# An antibody Fv against a Bacillota DNA-binding protein

The target was a DNA-binding protein from Bacillota: MIQKTDNQYPHLLTRELASKYLGIDPKSFDKYIRSNSDFKRFMIGNQERYTLEEINHFIKNHLVG

The starting Fv, numbered sequentially along each chain, was: VH: QVQLVQSGAEVKKPGASVKVSCKASGYTSDFDNMNWMRQAPGQGLEWMGWIAPSSGSTTYADKFQGRVTFTLDTSISTAYMELSRLRSDDTAVYYCARKLPFAGGALAYWGQGTLVTVSS VL: DVVMTQSPLSLPVTLGQPASISCRSSQSLLLTEGVSLLHWYLQKPGQSPQLLIYLASNRLSGVPDRFSGSGSGTDFTLKISRVEAEDVGVYYCMQNDELPYTFGQGTKLEIK

All structures and binding effects were computed, not measured.

## The VH contacts and VL CDR1

What VH F31I, K99F and G105Q did, basically, was reduce predicted binding. At the start, VH F31 in CDR1 sat against target I24, Y32, I33 and I59. In CDR3, VH K99 touched target L22, and VH G105 made a backbone hydrogen bond with target Y21. The candidate could not be placed reliably, so its new contacts were unknown.

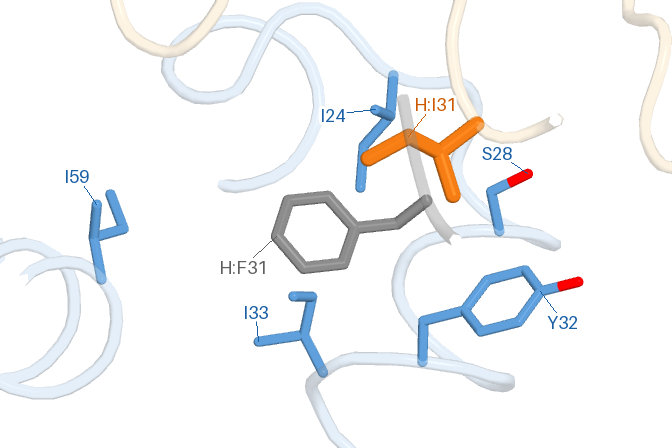
VH F31I, with the old side chain gray, the new one orange, and target residues including I24, Y32 and I59 blue. Throughout, dashed lines are the polar contacts of just the one model drawn; the description keeps to bonds found in a majority of the models.

The candidate with only VH F31I and K99F was also a worse predicted binder than the running best. Its pose was again uncertain despite keeping VH G105. Isoleucine may have underfilled the hydrophobic patch, or phenylalanine crowded target L22.

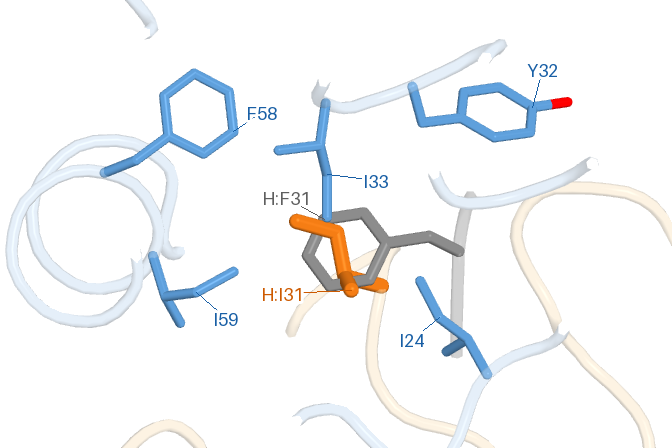
VH F31I among target I24, Y32, I33, F58 and I59.

With VL E33G and L55R, the modelled complex seemed far more loosely bound. VL E33 in CDR1 had rested on target H11, while VL L55 in CDR2 grazed target Y21. No convincing pose emerged, but glycine could have loosened its loop, and arginine could have brought charge too near a hydrophobic surface.

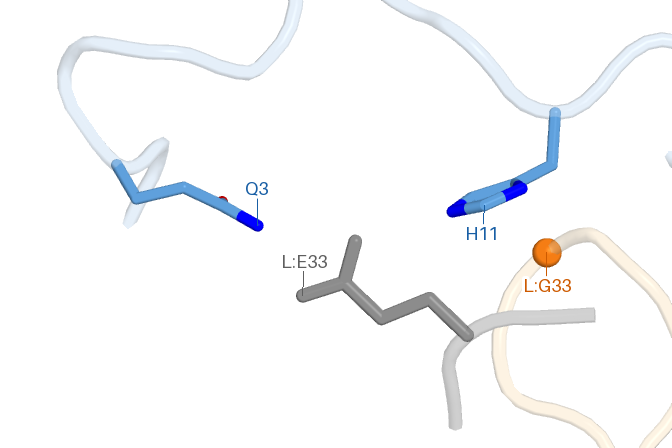
VL E33G, overlaid on the earlier pose, near target Q3 and H11.

As for VL T32Q, E33Y and V35Y, predicted binding suffered. The original CDR1 residues together covered target H11, L13 and L52. Three larger side chains may have overfilled that space, though there was no dependable structure to show it.

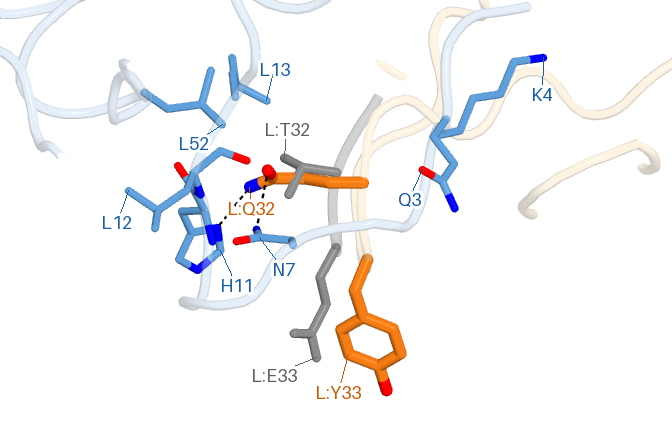
VL T32Q and E33Y near target H11, L13 and L52.

What VH D30S and K99F with VL E33D did was cut predicted binding sharply. The replaced residues had touched target Y32, L22 and H11, respectively. Without a trustworthy new pose, the contacts did not explain the size of the drop.

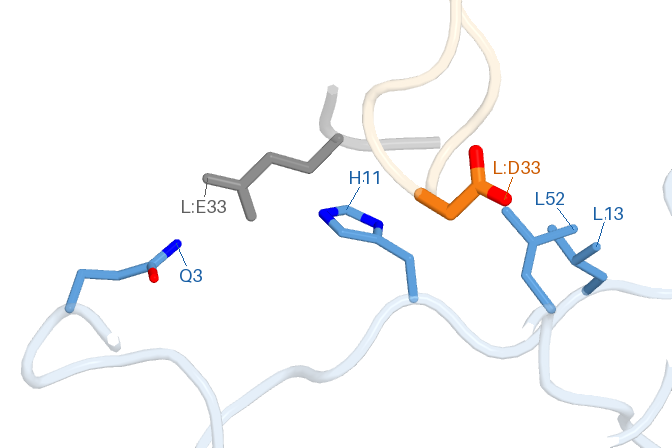
VL E33D, overlaid on the earlier pose, near target H11, L13 and L52.

## VH CDR2 and the target surface from L52 to V64

The candidate with VH S54L and VL V35L was predicted to bind about as well as the running best, and was not kept. In CDR2, VH S54 had hydrogen-bonded to target Y32, which the leucine merely brushed. VL L35 still lay against target L52. Elsewhere, VH T28 gained a backbone hydrogen bond with target V64 while VH P101 lost target L63, so gains and losses may have cancelled.

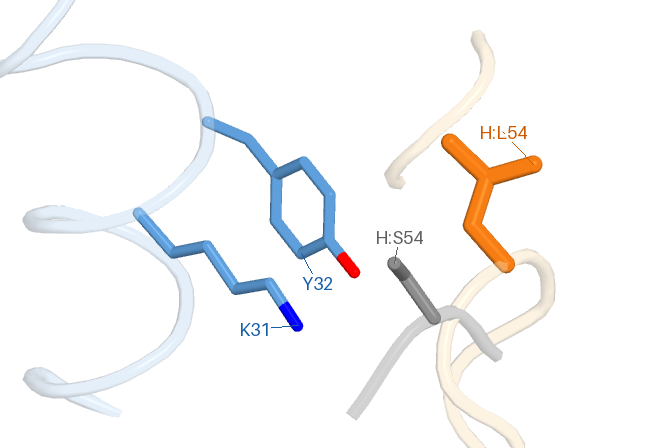
VH S54L beside target K31 and Y32.

With VH T28Y and F102Y plus VL N96D, the modelled complex seemed more loosely bound. VH F102 in CDR3 had lain along target N56, I59, K60 and L63. VH T28 had only skimmed target V64, as had VL N96, in CDR3, target K20. The new arrangement was unresolved, and no single substitution could be blamed.

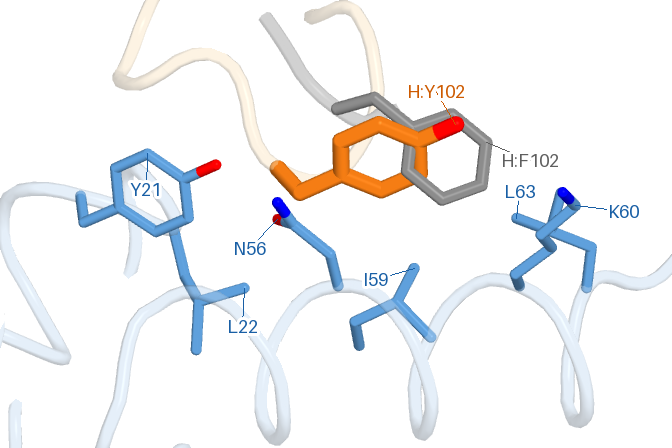
VH F102Y beside target N56, I59, K60 and L63.

In the case of VL E33S and V35W, predicted binding suffered badly. The original residues had met target H11 and L52, and their replacements could not be located with confidence. Leucine had been tolerated at VL 35, whereas tyrosine and tryptophan both appeared in weaker candidates. That suggested a size limit, although both aromatics came with a change at VL E33.

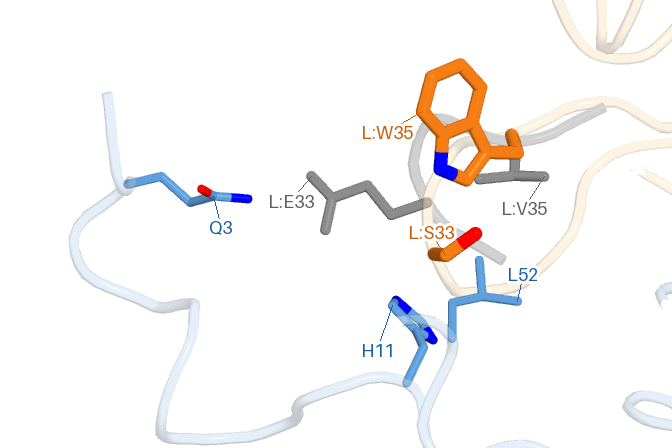
VL E33S and V35W, overlaid on the earlier pose, near target H11 and L52.

The effect of VH W50V and F102M with VL E33L was to reduce predicted binding. VH W50 in CDR2 had covered target G23 and I24, VH F102 the helix around target I59, and VL E33 target H11. Losing two broad aromatic faces plausibly cost packing, but the pose was too uncertain to tell.

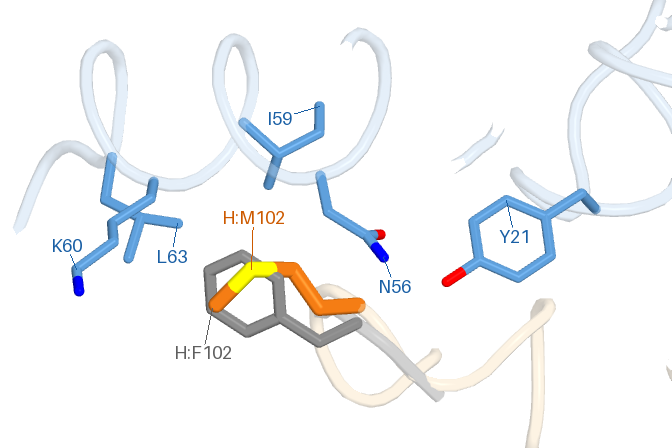
VH F102M, overlaid on the earlier pose, near target N56, I59, K60 and L63.

## The CDR3 loops around target Y21

The VH G104L and G105Y candidate was a worse predicted binder than the running best. VH G104 had lightly touched target K20 and Y21, next to the backbone hydrogen bond from VH G105. No reliable pose was found. Glycine permits turns that other residues resist, so replacing both may have strained CDR3.

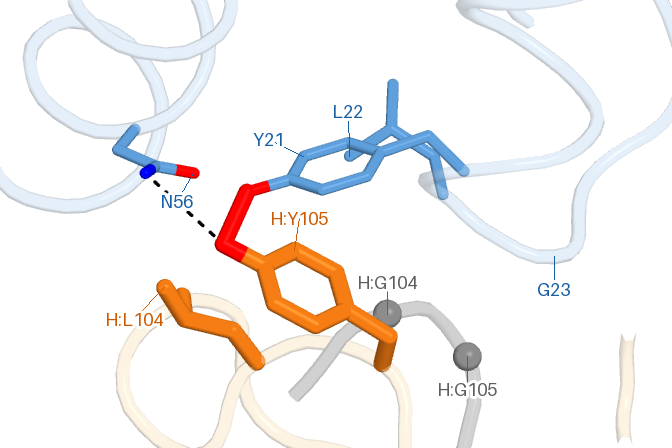
VH G104L and G105Y near target Y21, L22, G23 and N56.

With VH N33I and F102Y, the modelled complex seemed about as tightly bound, and the start remained the running best. In CDR1, VH I33 settled against target I24, which asparagine had only grazed. VH Y102 kept the phenylalanine's contacts and added hydrogen bonds to target Y21 and the K60 backbone. However, VH F31 lost target I24, VL V35 lost target L52, and VH S54 moved its hydrogen bond from target Y32 to S28. It looked like an even trade.

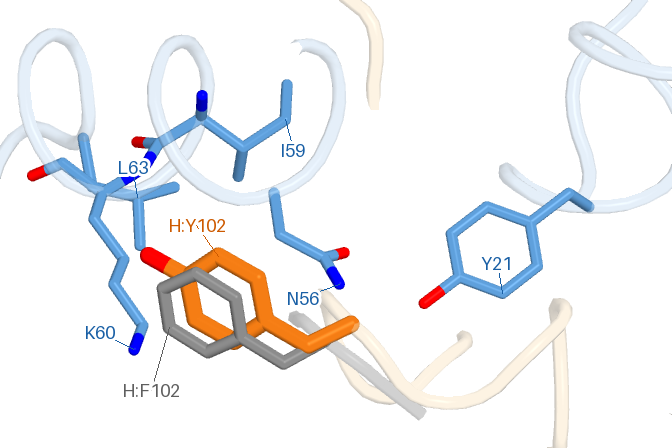
VH F102Y with target Y21, N56, I59, K60 and L63.

On the matter of VH G105Y and VL D97L, predicted binding improved, making this the running best. VH Y105 exchanged glycine's backbone hydrogen bond for packing against target Y21 and L22. VL L97, in CDR3, gave up a salt bridge and a hydrogen bond to target K20 and hardly reached it.

Around them, VL L37 gained target Y21, VH K99 gained target G23, VH P101 shifted from target L63 to I59, and VH F102 left target N56 and I59. Burying the tyrosine may have outweighed the lost polar contacts, though neither substitution was tested alone. The same tyrosine had fared worse alongside VH G104L, so its context apparently mattered.

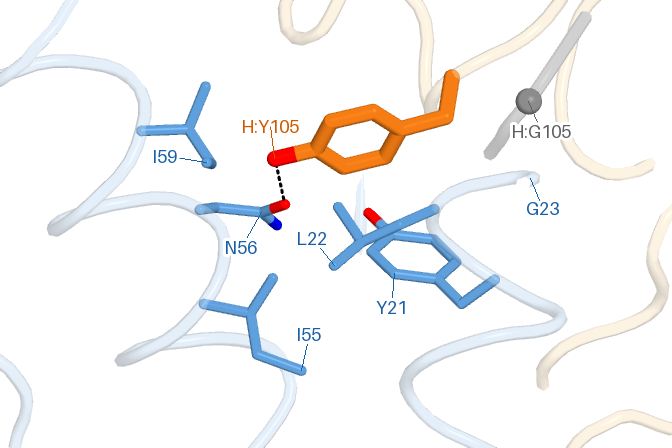
VH G105Y among target Y21, L22, N56 and I59.

What VH K99L and VL S36H did was boost predicted binding further, and both were carried forward. VH K99 had lain against target L22 and G23, whereas leucine only brushed L22. Neither residue at VL 36, in CDR1, held a steady target contact. VH P101 gained target V64 and VH F31 lost target I24, so the contacts offered little explanation. Removing a partly buried charge was one possibility.

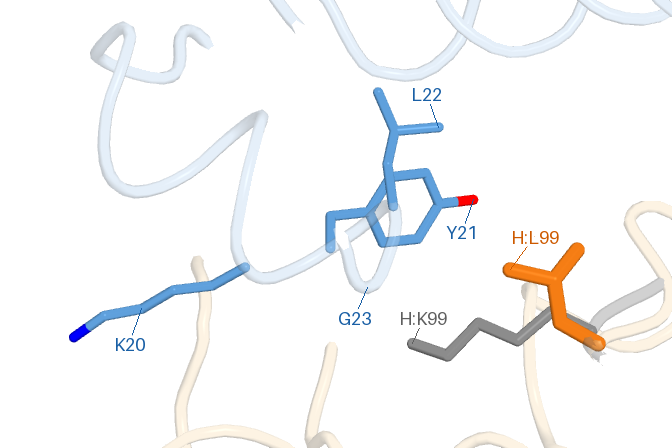
VH K99L near target K20, Y21, L22 and G23.

## The VL loops along target H11 to G23

The candidate with VH S29T plus VL L31N and Y54A was a far worse predicted binder than the running best. VL L31 in CDR1 had nestled among target L13, L17 and Y21. VH S29 had scarcely reached target L63, and framework VL Y54 had no lasting target contact. The new pose was unreliable, but polar asparagine would probably suit that hydrophobic cluster poorly, and removing the tyrosine could have unsettled nearby loops.

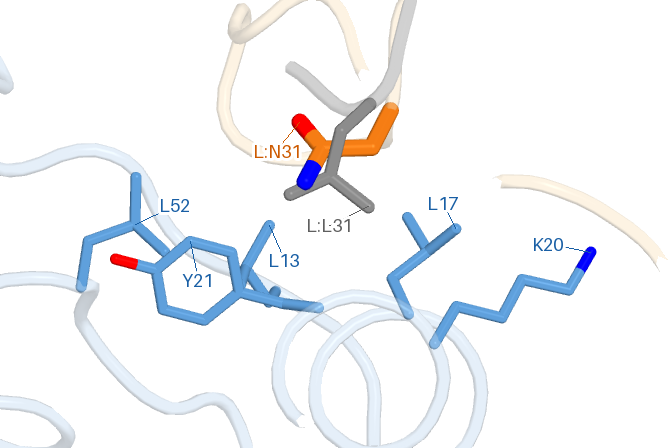
VL L31N, overlaid on the earlier pose, near target L13, L17 and Y21.

With VL T32I, N96R and Y101W, the modelled complex seemed more tightly bound, and all three were kept. VL I32 retained target H11 and L13 and added L52, a natural partner for a nonpolar side chain. In CDR3, VL R96 hydrogen-bonded to the backbone of target K20 and Y21, where the shorter asparagine had only grazed K20. VL W101 covered target G23, which tyrosine had just skimmed.

VH Y27 and P101 also gained packing with target L63, and VH W50 with target D25. VH N33 lost a hydrogen bond to target G23, and VH P101 lost target V64. Any of the three substitutions could have contributed to the gain.

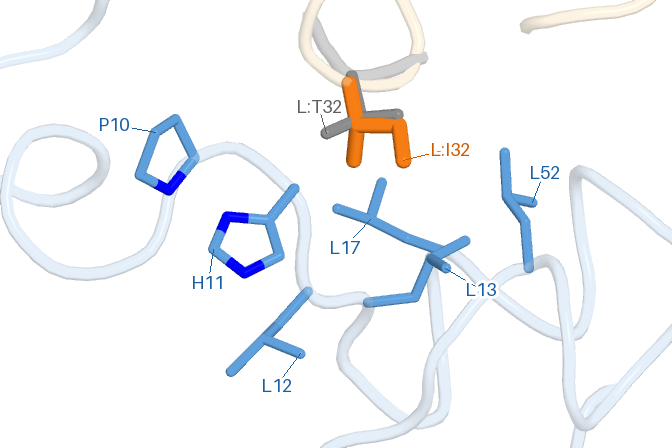
VL T32I among target H11, L13, L17 and L52.

## The whole interface

The best design combined VH K99L and G105Y with VL T32I, S36H, N96R, D97L and Y101W. Its interface was confidently modelled, and it was predicted to bind far better than the start: VH: QVQLVQSGAEVKKPGASVKVSCKASGYTSDFDNMNWMRQAPGQGLEWMGWIAPSSGSTTYADKFQGRVTFTLDTSISTAYMELSRLRSDDTAVYYCARLLPFAGYALAYWGQGTLVTVSS VL: DVVMTQSPLSLPVTLGQPASISCRSSQSLLLIEGVHLLHWYLQKPGQSPQLLIYLASNRLSGVPDRFSGSGSGTDFTLKISRVEAEDVGVYYCMQRLELPWTFGQGTKLEIK

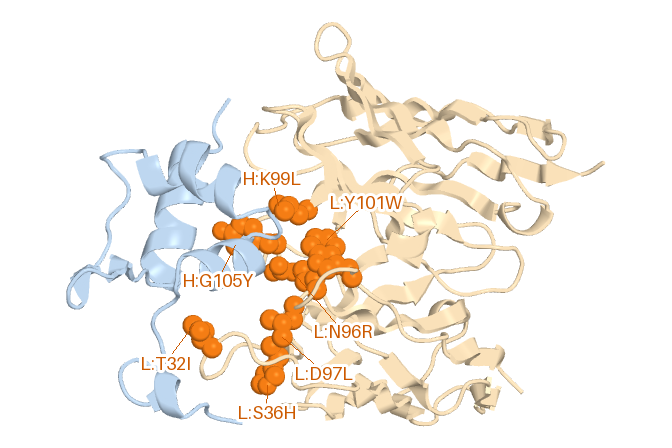
The final complex, with the target pale blue, the Fv pale orange and the substituted side chains as orange spheres.

The predictions favored broad hydrophobic coverage, although substitutions always came in groups, leaving individual preferences as inferences. On VH, that meant aromatics: Y27 on target L63 to G65, F31 among target I24, Y32, I59 and L63, and W50 over target G23 to D25. VH Y105 covered target Y21, L22 and I59 and hydrogen-bonded to target N56, while VH 102 seemed to accept phenylalanine or tyrosine.

On VL, they favored aliphatic L31 and I32 around target L13, L37 against target Y21, and a broad ring at 101 over target G23. A long hydrogen-bond donor at VL 96 reached the target backbone, and VL E98 supplied a salt bridge to target K20.

They disfavored candidates that shrank VH F31 or W50, put phenylalanine at VH 99, replaced both VH G104 and G105, made VL 31 polar, replaced VL E33, or put an aromatic at VL 35.